A binder for this site on an Arf family GTPase faces a mixed chemical problem. A stretch of strand offers backbone groups for hydrogen bonding, a loop beside it carries both positive and negative charge, and a nearby helix sets acidic side chains next to hydrophobic ones.

Target sequence: MGQAFSFGNIFSKLWGTNKEIRILILGLDGAGKTTILYRLQMGEVVTTKPTIGFNVETLKYKNITLNIWDLGGQTSIRPYWRCYYSNTSAVIFVVDSTDKDRIDTACKELHQMLKEEELQDSALLVFANKQDQPGAMTAAEVSQALSLTDLKDRSWSIVASSAIKGEGLTEGLDWLMDVIKDEQL

Starting nanobody: QVQLQESGGGLVMTGGSLRLSCAVSGRSLSRFDVAWFRQAPGKEREFVSGMRSRSGSTYSADSVKDRFTISRDKTKNTVYLQMNSLKPEDTAVYYCAAVGISPYYSINNPDDMAYWGQGTQVTVSS

Here is the predicted structure of the unmutated complex.
């Protein structure tokens, strides 16, 4: 890690607006969402437990709100997710590129979530994460496994990343901030 | 429901001009890369001109590059194709098409498009 710089400054493209910007950071457990959150170094993270089995990490800074939770789990908690979908500008979907056993599960969770009416206007950024590890699927392989080219009526991109090394995060977030600015503001 | 409606086609003499319009309803034009395609009788649908929403960059097929100009009016949620110096070989049905913004889609590939208009006939006579 030897880096002292915050990636949170990428969000500065959106700070000059009066609009609240709500972004979801989602993925299966262990995909690297928390590591990405710490790399942002933006404000304090607050944990909320809306019901048993559902934990949400929230980071607020200026007009930006990030909500982070694990996809999957019991079907009984899924209705509580909808409380966080309203007025969502973007979804960041984080995938463990080494987790070939669960990539189909990640695909199902992603597409089910994207069917939600309140998410129809949100942009999608996928991080094909853990590229620093041996055996990681390429971004192209992850894109194919997630059927991302089926998302023709949504703004989306995929970027190879290593949250531990801080690689790829700037490229992905730059694209996302530009899209949010053009579509939501 | 996103819908595209073309208008402005018709009969024009060689050397003349037409402006096609494509009204977009159901969603803001800012959410799409847009393109015009055309299909002449007995031929496959071909790319004419397209525009990337974010950059505003435009691209045109070599056959129309200095004669046709794609543009848009965001306040009217409408895409235009200005066609100048028309030739008989420009005779075709012209289609407006749109796709969500992604660096992984080509604006010149009809298979990447999510939405299509019904088409408007352009006929260029000698």
């Amino acid at each position: 890690m030897g880096q002292a710089f915050s990636f949170g400054n990428i969000f500065s493209k959106l700070w000059g607006t009066n609009k609240e910007i709500r972004i979801l950071i989602l993925g299966l457990d262990g995909a690297g969402k928390t590591t990405i959150l710490y790399r942002l170094q933006m404000g304090e993270v607050v944990t909320t437990k809306p019901t048993i089995g559902f934990n949400v990490e929230t980071l607020k800074y200026k007009n930006i709100t990030l909500n982070i939770w694990d996809l999957g789990g019991q079907t009984s908690i899924r209705p509580y997710w909808r409380c966080y979908y309203s007025n969502t500008s973007a979804v960041i979907f984080v995938v463990d590129s080494t987790d070939k056993d669960r990539i189909d599960t990640a695909c199902k969770e992603l597409h089910q979530m994207l069917k939600e009416e309140e998410l129809q206007d949100s942009a999608l950024l996928v991080f094909a994460n853990k590229q620093d590890q041996p055996g990681a699927m390429t971004a192209a392989e992850v894109s194919q496994a997630l059927s991302l080219t089926d998302l023709k009526d949504r703004s989306w991109s995929i970027v190879a990343s290593s949250a531990i090394k801080g690689e790829g995060l700037t490229e992905g977030l730059d694209w996302l901030m530009d899209v949010i600015k053009d579509e939501q503001l | 429901q996103v819908q595209l409606q073309e208008s402005g086609g018709g009969l024009v003499m060689t050397g003349g001009s037409l402006r096609l319009s494509c009204a977009v309803s159901g969603r803001s034009l800012s959410r799409f890369d847009v393109a015009w395609f055309r299909q002449a009788p007995g031929k496959e649908r071909e790319f004419v001109s397209g525009m990337r929403s974010r950059s505003g960059s435009t691209y045109s097929a070599d056959s129309v590059k200095d004669r046709f100009t794609i543009s848009r009016d965001k306040t009217k949620n409408t895409v235009y194709l200005q066609m100048n110096s028309l030739k008989p070989e420009d005779t075709a049905v012209y289609y407006c098409a749109a796709v969500g913004i992604s660096p992984y889609y080509s604006i010149n590939n009809p298979d990447d498009m999510a939405y299509w208009g019904q088409g408007t006939q352009v006929t260029v006579s000698s």

All structures and changes in binding here come from a computer model judging predicted interfaces, and none is measured. Numbering is sequential along each chain: the binder residues discussed go up to 115, and the target's start at 120. Each mutant is built from and compared with the reference, the best design so far.

What does I101L/Y115E do? In the binder's CDR3, Ile101 rests on target Ser155 and pairs its backbone with Trp156, while Tyr115 lies against target Asp153 and hydrogen-bonds to it.

Result: Predicted binding is far weaker, and the mutant cannot be placed reliably. Glu115 may be repelled by Asp153, though the leucine could also contribute.

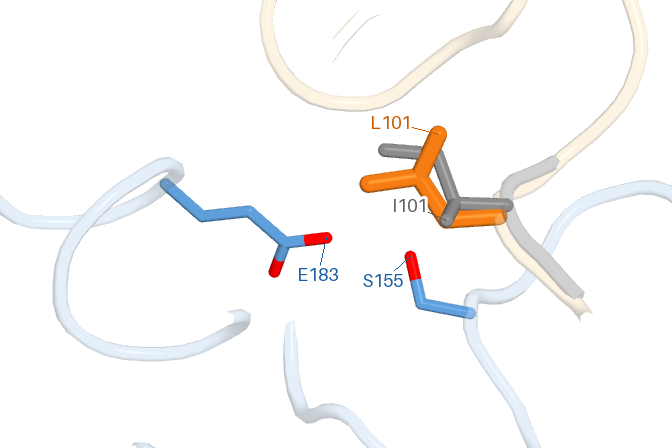
I101L beside target Ser155 and Glu183, with the old side chain gray, the new one orange and target residues blue. Only one of the repeated predictions is pictured each time, with dashes for its possible hydrogen bonds; the text counts only contacts that most of the models share.

How does I101Y/Y105V fare? Ile101 sits on target Ser155. Tyr105, also in CDR3, touches target Thr149, Lys152 and Trp156, with hydrogen bonds to Trp156 and the Thr149 backbone.

Result: The pair is predicted to be tolerated, and the reference stays. Tyr101 keeps the backbone bond and reaches target Trp175 and Val179, Val105 touches only Trp156, and binder Ser30 gains a bond to the Asp182 backbone. Gains and losses may cancel.

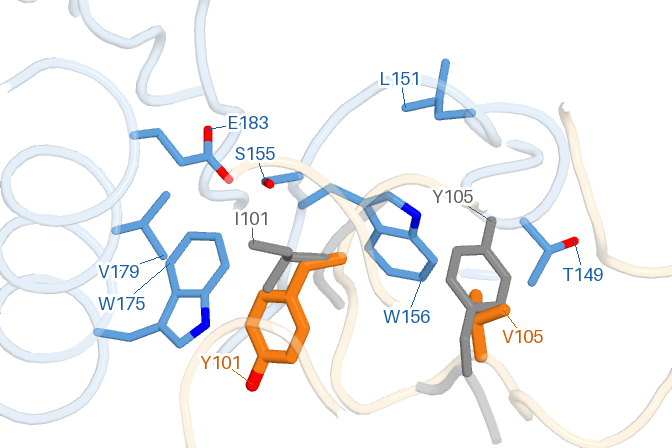
I101Y and Y105V among target Thr149, Ser155, Trp156, Trp175 and Val179.

What follows from Y104T/D112Q? Binder Tyr104 lies along target Trp156, Ser157 and Ile158, hydrogen-bonding to the Ile158 backbone. Asp112, further along CDR3, only grazes target Lys152.

Result: This mutant comes out far behind in the prediction, with no dependable binding mode. Threonine is probably too short to cover the strand, but its effect is not isolated.

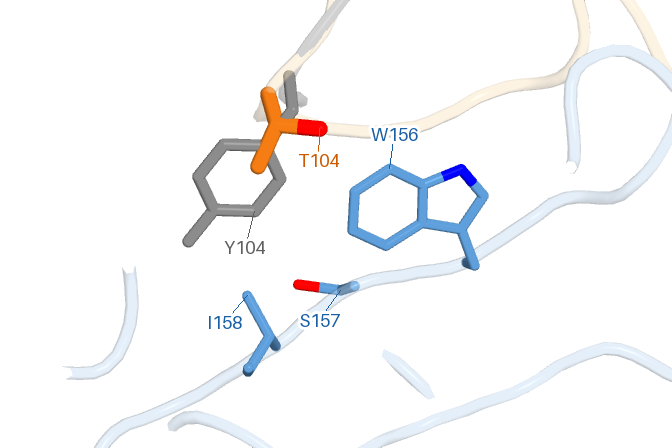
Y104T beside target Trp156, Ser157 and Ile158.

And Y104F/M113F? This removes the hydroxyl that Tyr104 offers the target's Ile158 backbone and replaces a CDR3 methionine that just brushes target Lys152.

Result: The score is about level, so neither mutation is kept. Phe104 covers the same strand residues without the hydrogen bond, and Phe113 makes no lasting contact. The ring at 104 seems to matter more than its hydroxyl.

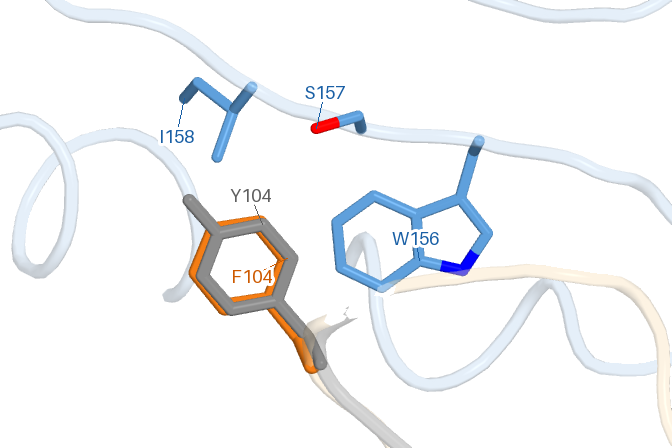
Y104F with target Trp156, Ser157 and Ile158.

What happens with I101A alone? It shortens the side chain that meets target Ser155, at a position whose backbone pairs with Trp156.

Result: The mutation is predicted to be damaging. The backbone bond survives, but the Ser155 contact goes, binder Pro103 leaves target Ser157, and binder Tyr115 loses its bond to Asp153. In this background, isoleucine may help seat the whole loop.

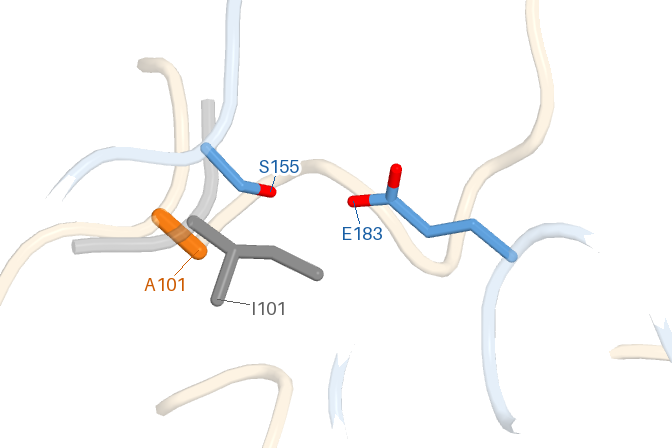
I101A near target Ser155 and Glu183.

How does V34M/N108D compare? Neither Val34 in CDR1 nor Asn108 in CDR3 touches the target consistently.

Result: Predicted binding is essentially unchanged, and the reference stands. The new residues also stay out of contact, which likely explains the indifference.

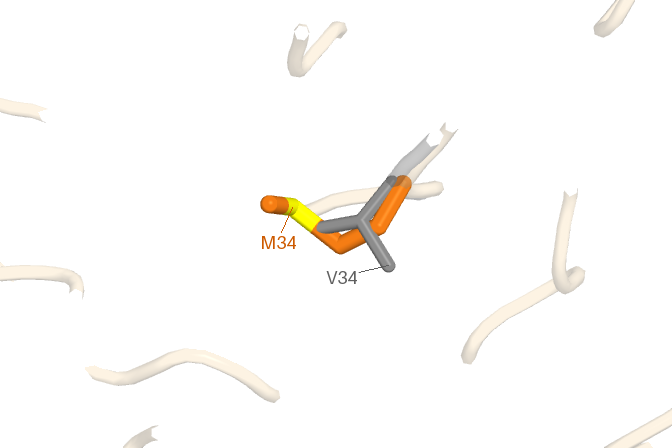
V34M, with no target residue near enough to draw.

What comes of V99I/Y105E? In CDR3, Val99 leans on target Lys152, and Tyr105 spans target Thr149, Lys152 and Trp156.

Result: The mutant is inferior by the score. Ile99 still meets Lys152, but Glu105 holds no contact, and binder Tyr104 slips off Ser157. A charged group may be a poor neighbor for Trp156, although V99I could share the blame.

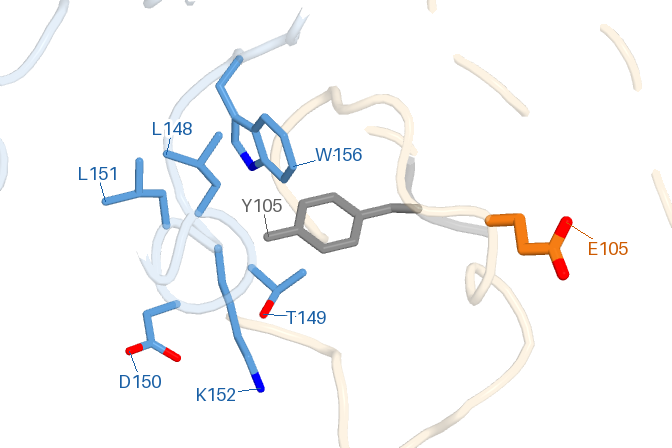
Y105E beside target Thr149, Asp150, Lys152 and Trp156.

What is the effect of F32Y/Y104H? Phe32 in CDR1 has no stable target contact, whereas Tyr104 covers the target strand from Trp156 to Ile158.

Result: The pair is predicted to be advantageous and becomes the reference. Tyr32 touches target Asp153 and hydrogen-bonds to it. His104 keeps the tyrosine's contacts and adds a bond to Ser157, while binder Pro103 gains target Trp175. Both new rings find a polar partner, so either or both may account for the gain.

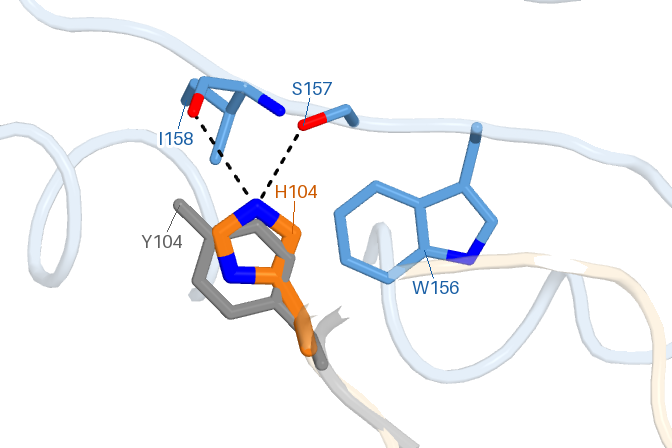
Y104H against target Trp156, Ser157 and Ile158.

What about S102D/D111E in CDR3? Ser102 touches target Trp156 and hydrogen-bonds to its backbone, and the backbone of Asp111 bonds to target Lys152.

Result: Predicted binding is much weaker, and no trustworthy complex emerges. Aspartate cannot donate a hydrogen bond as the serine hydroxyl can, a plausible cause that this pair does not isolate.

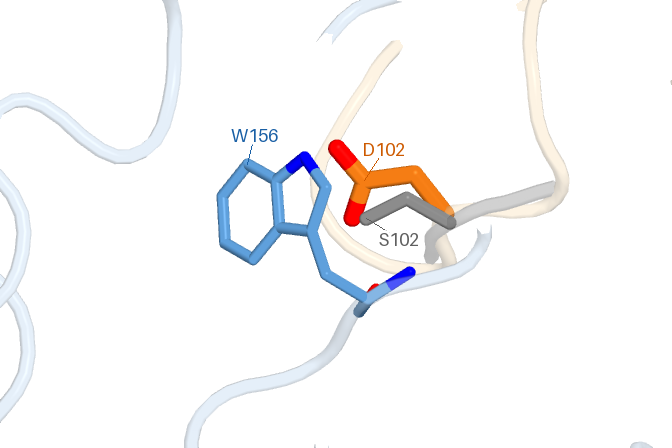
S102D next to target Trp156.

How does P103T/A114S turn out? In CDR3, Pro103 sits against target Ser157 and Trp175, and Ala114 against target Lys152.

Result: It is far inferior by the score, and its placement is uncertain. Losing proline may loosen the loop, and both mutations put hydroxyls where nonpolar side chains made contact.

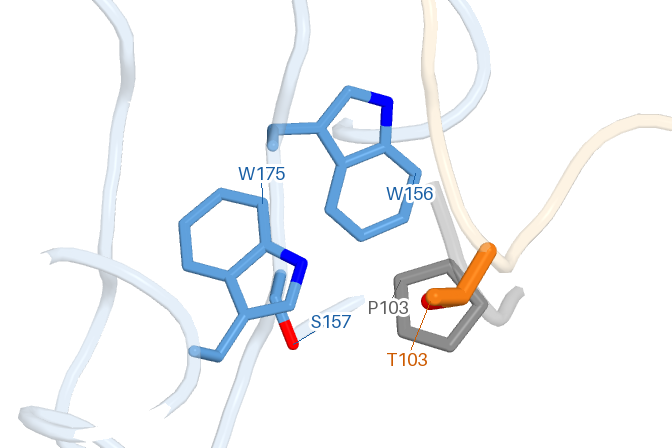
P103T with target Trp156, Ser157 and Trp175.

What does R31W bring? Arg31 in CDR1 lies on target Asp121, bonds to its backbone and forms a salt bridge with target Glu183.

Result: The mutant comes out behind in the prediction. Trp31 touches both acids but makes neither polar link, and binder Pro103 loses Trp175. This acidic patch appears to prefer positive charge to aromatic bulk.

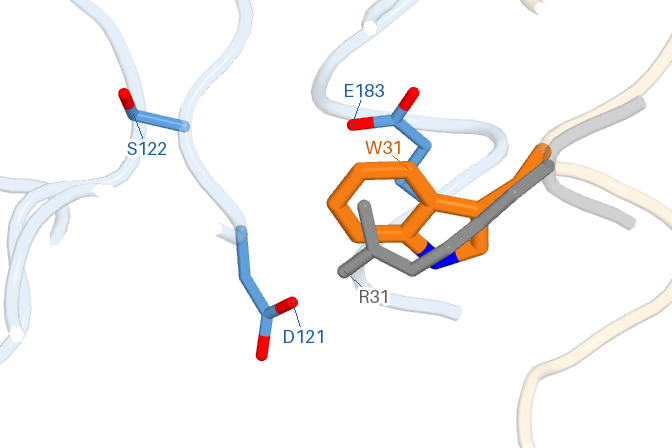
R31W near target Asp121, Ser122 and Glu183.

What does R54P bring? Arg54 in CDR2 rests on target Asp178, Val179 and Asp182, forming salt bridges with both aspartates.

Result: Predicted binding is stronger, and this mutant becomes the reference. Pro54 touches the same helix residues without the salt bridges, while binder framework Lys74 now pairs with Asp182 and binder Ile101 regains contact with Ser155. A compact, rigid residue may fit the helix better while lysine supplies the charge.

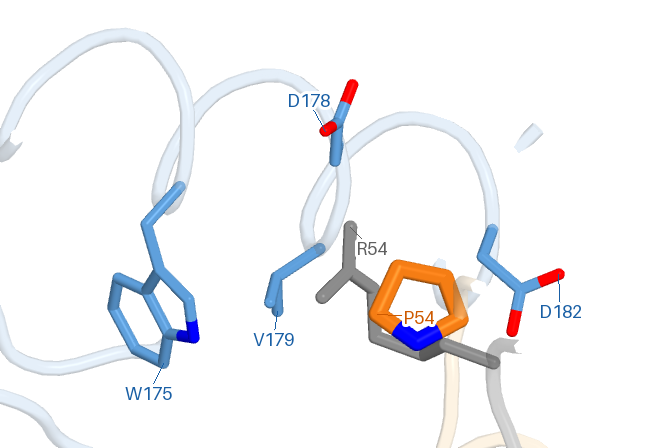
R54P beside target Trp175, Asp178, Val179 and Asp182.

Where does R52K/Y105T land? Arg52 in CDR2 makes no persistent contact, while binder Tyr105 touches target Thr149, Lys152 and Trp156.

Result: It is superior by the score, and both mutations are carried forward. Lys52 stays out of contact, Thr105 only skims Trp156, and binder Tyr32 recovers its packing against Asp153. These contacts do not readily explain the gain, and neither mutation can be credited alone.

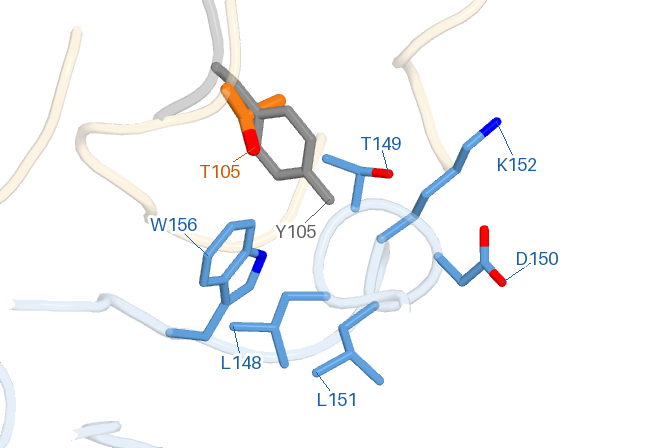
Y105T among target Thr149, Lys152 and Trp156.

How does the reference respond to I101A/T105L? Binder Ile101 now touches target Ser155 and Glu183, and Thr105 hardly reaches target Trp156.

Result: The prediction is about even, leaving the reference in place. Ala101 keeps only its backbone bond, and Leu105 meets Thr149 and Trp156. Binder Ser30 and Arg31 gain hydrogen bonds to target Asp182 and Ser155, respectively. These additions may offset the missing isoleucine.

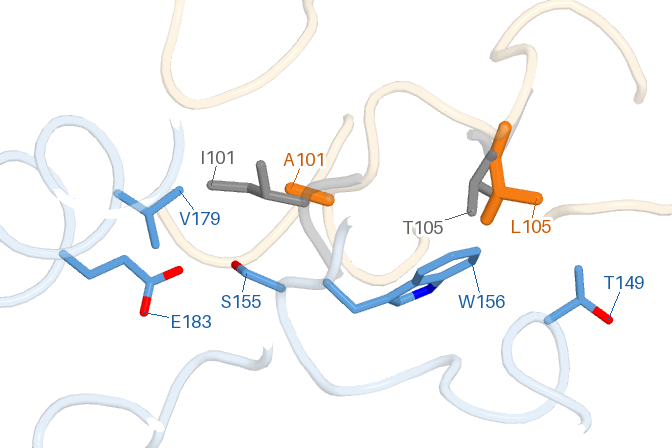
I101A and T105L with target Thr149, Ser155, Trp156 and Glu183.

What happens with S102N/Y115G? Binder Ser102 bonds to the target's Trp156 backbone, and Tyr115 both touches and bonds to target Asp153.

Result: The pair is predicted to be damaging. Asn102 touches Trp156 without the bond, and Gly115 makes no regular contact. Binder Arg27, Arg31 and Pro103 also lose contacts. New ones from binder Val2 to Asp153 and Ser28 to Glu183 apparently fail to compensate.

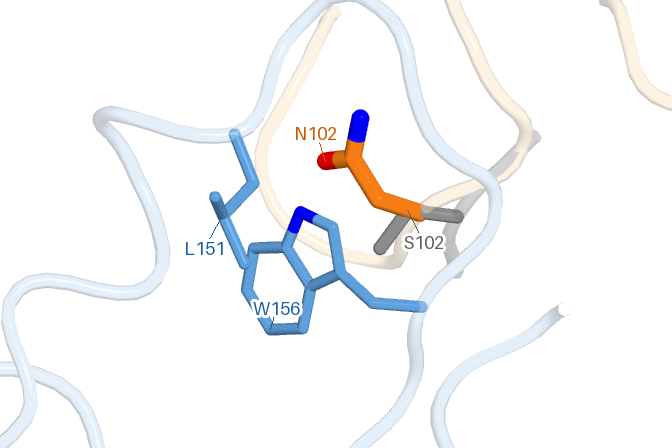
S102N beside target Leu151 and Trp156.

And P54I/G100L? Binder Pro54 rests on the target helix at Asp178, Val179 and Asp182, and Gly100 in CDR3 pairs backbone to backbone with target Lys152.

Result: The mutant falls far behind in the prediction, with no reliable docking. There may be no room for leucine where the backbones approach so closely, though losing Pro54 may also count.

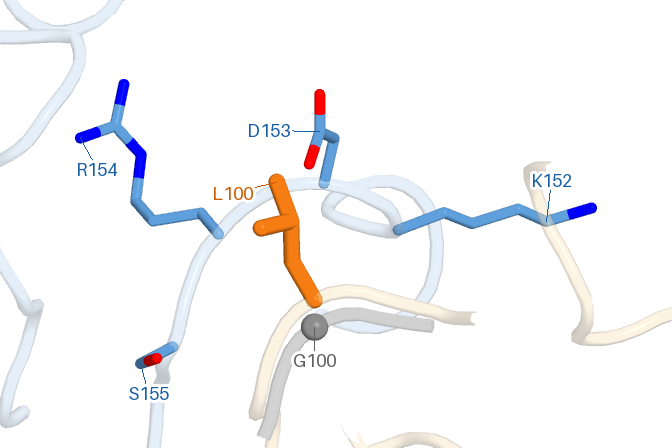
G100L laid onto the earlier design's pose, with target Lys152, Asp153, Arg154 and Ser155.

What does I101A/D111E do? Binder Ile101 contacts target Ser155 and Glu183, and the Asp111 backbone bonds to target Lys152.

Result: It is predicted to be tolerated but is not adopted. Ala101 retains its backbone bond, and Glu111 only brushes Lys152. Binder Ser30 and Arg31 again gain contacts with Asp182 and Ser155, perhaps compensating. This also points to S102D as the likelier problem in S102D/D111E.

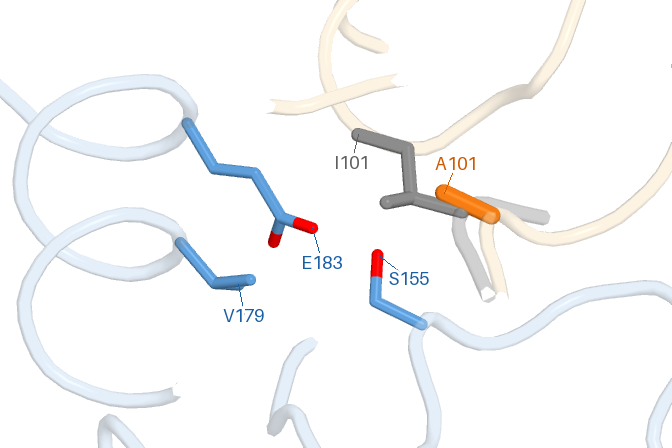
I101A with target Ser155, Val179 and Glu183.

How does P54R/H104P fare? Binder Pro54 lies on target Asp178, Val179 and Asp182, while His104 covers the target strand and bonds to Ser157 and the Ile158 backbone.

Result: Predicted binding is far weaker. Arg54 recovers its salt bridges, but binder Lys74 loses its own. Pro104 holds no contact, Ser102 loses its bond to Trp156, and Pro103 leaves Trp175. Proline at 104 probably disrupts the fit along the strand, on top of the reversal of a favorable mutation at 54.

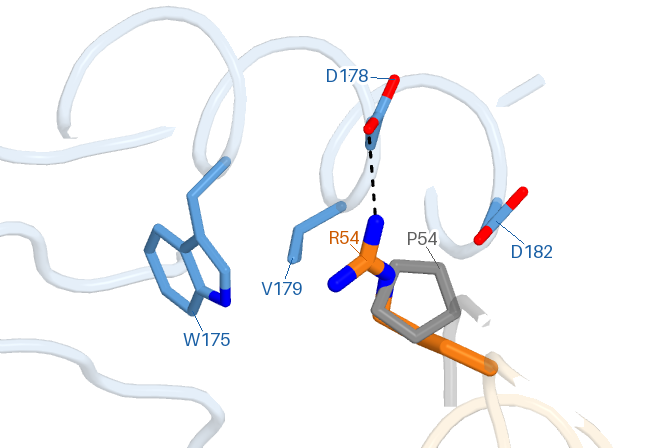
P54R near target Trp175, Asp178, Val179 and Asp182.

The best design overall carries F32Y/R52K/R54P/Y104H/Y105T. Its predicted binding is far stronger than that of the starting nanobody, and its interface is modelled with confidence.

Final sequence: QVQLQESGGGLVMTGGSLRLSCAVSGRSLSRYDVAWFRQAPGKEREFVSGMKSPSGSTYSADSVKDRFTISRDKTKNTVYLQMNSLKPEDTAVYYCAAVGISPHTSINNPDDMAYWGQGTQVTVSS

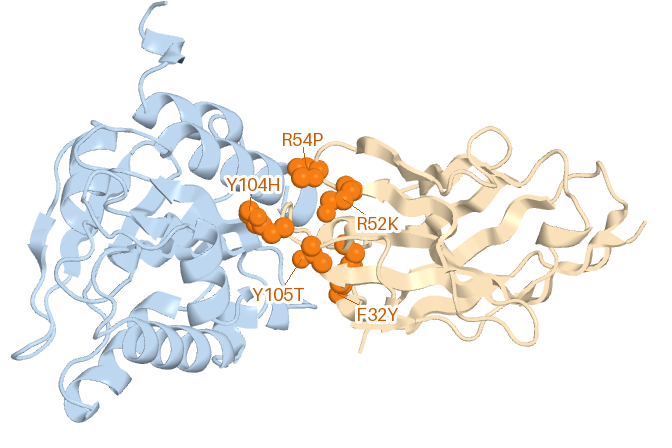
The final complex, with the target pale blue, the binder pale orange and side chains that differ from the start as orange spheres.

What does this target want from a binder? The predictions favor a CDR3 that follows the target from Lys152 to Ile158, with Gly100 and Ile101 pairing backbones, Ser102 bonding to Trp156, Pro103 against Trp175, and an aromatic ring at 104, histidine in the best design. Around it, they favor binder tyrosines at 32 and 115 for target Asp153, positive Arg27, Arg31 and Lys74 for the target's acids, and compact Pro54 on the helix. Binder position 105 accepts several uncharged side chains, and alanine at 101 passes only in some backgrounds.

The predictions argue against tryptophan at binder position 31. On the less certain evidence of paired mutations, they also disfavor bulk at 100, acids at 102, 105 or 115, and the loss of Ser102, Pro103 or the rings at 104 and 115.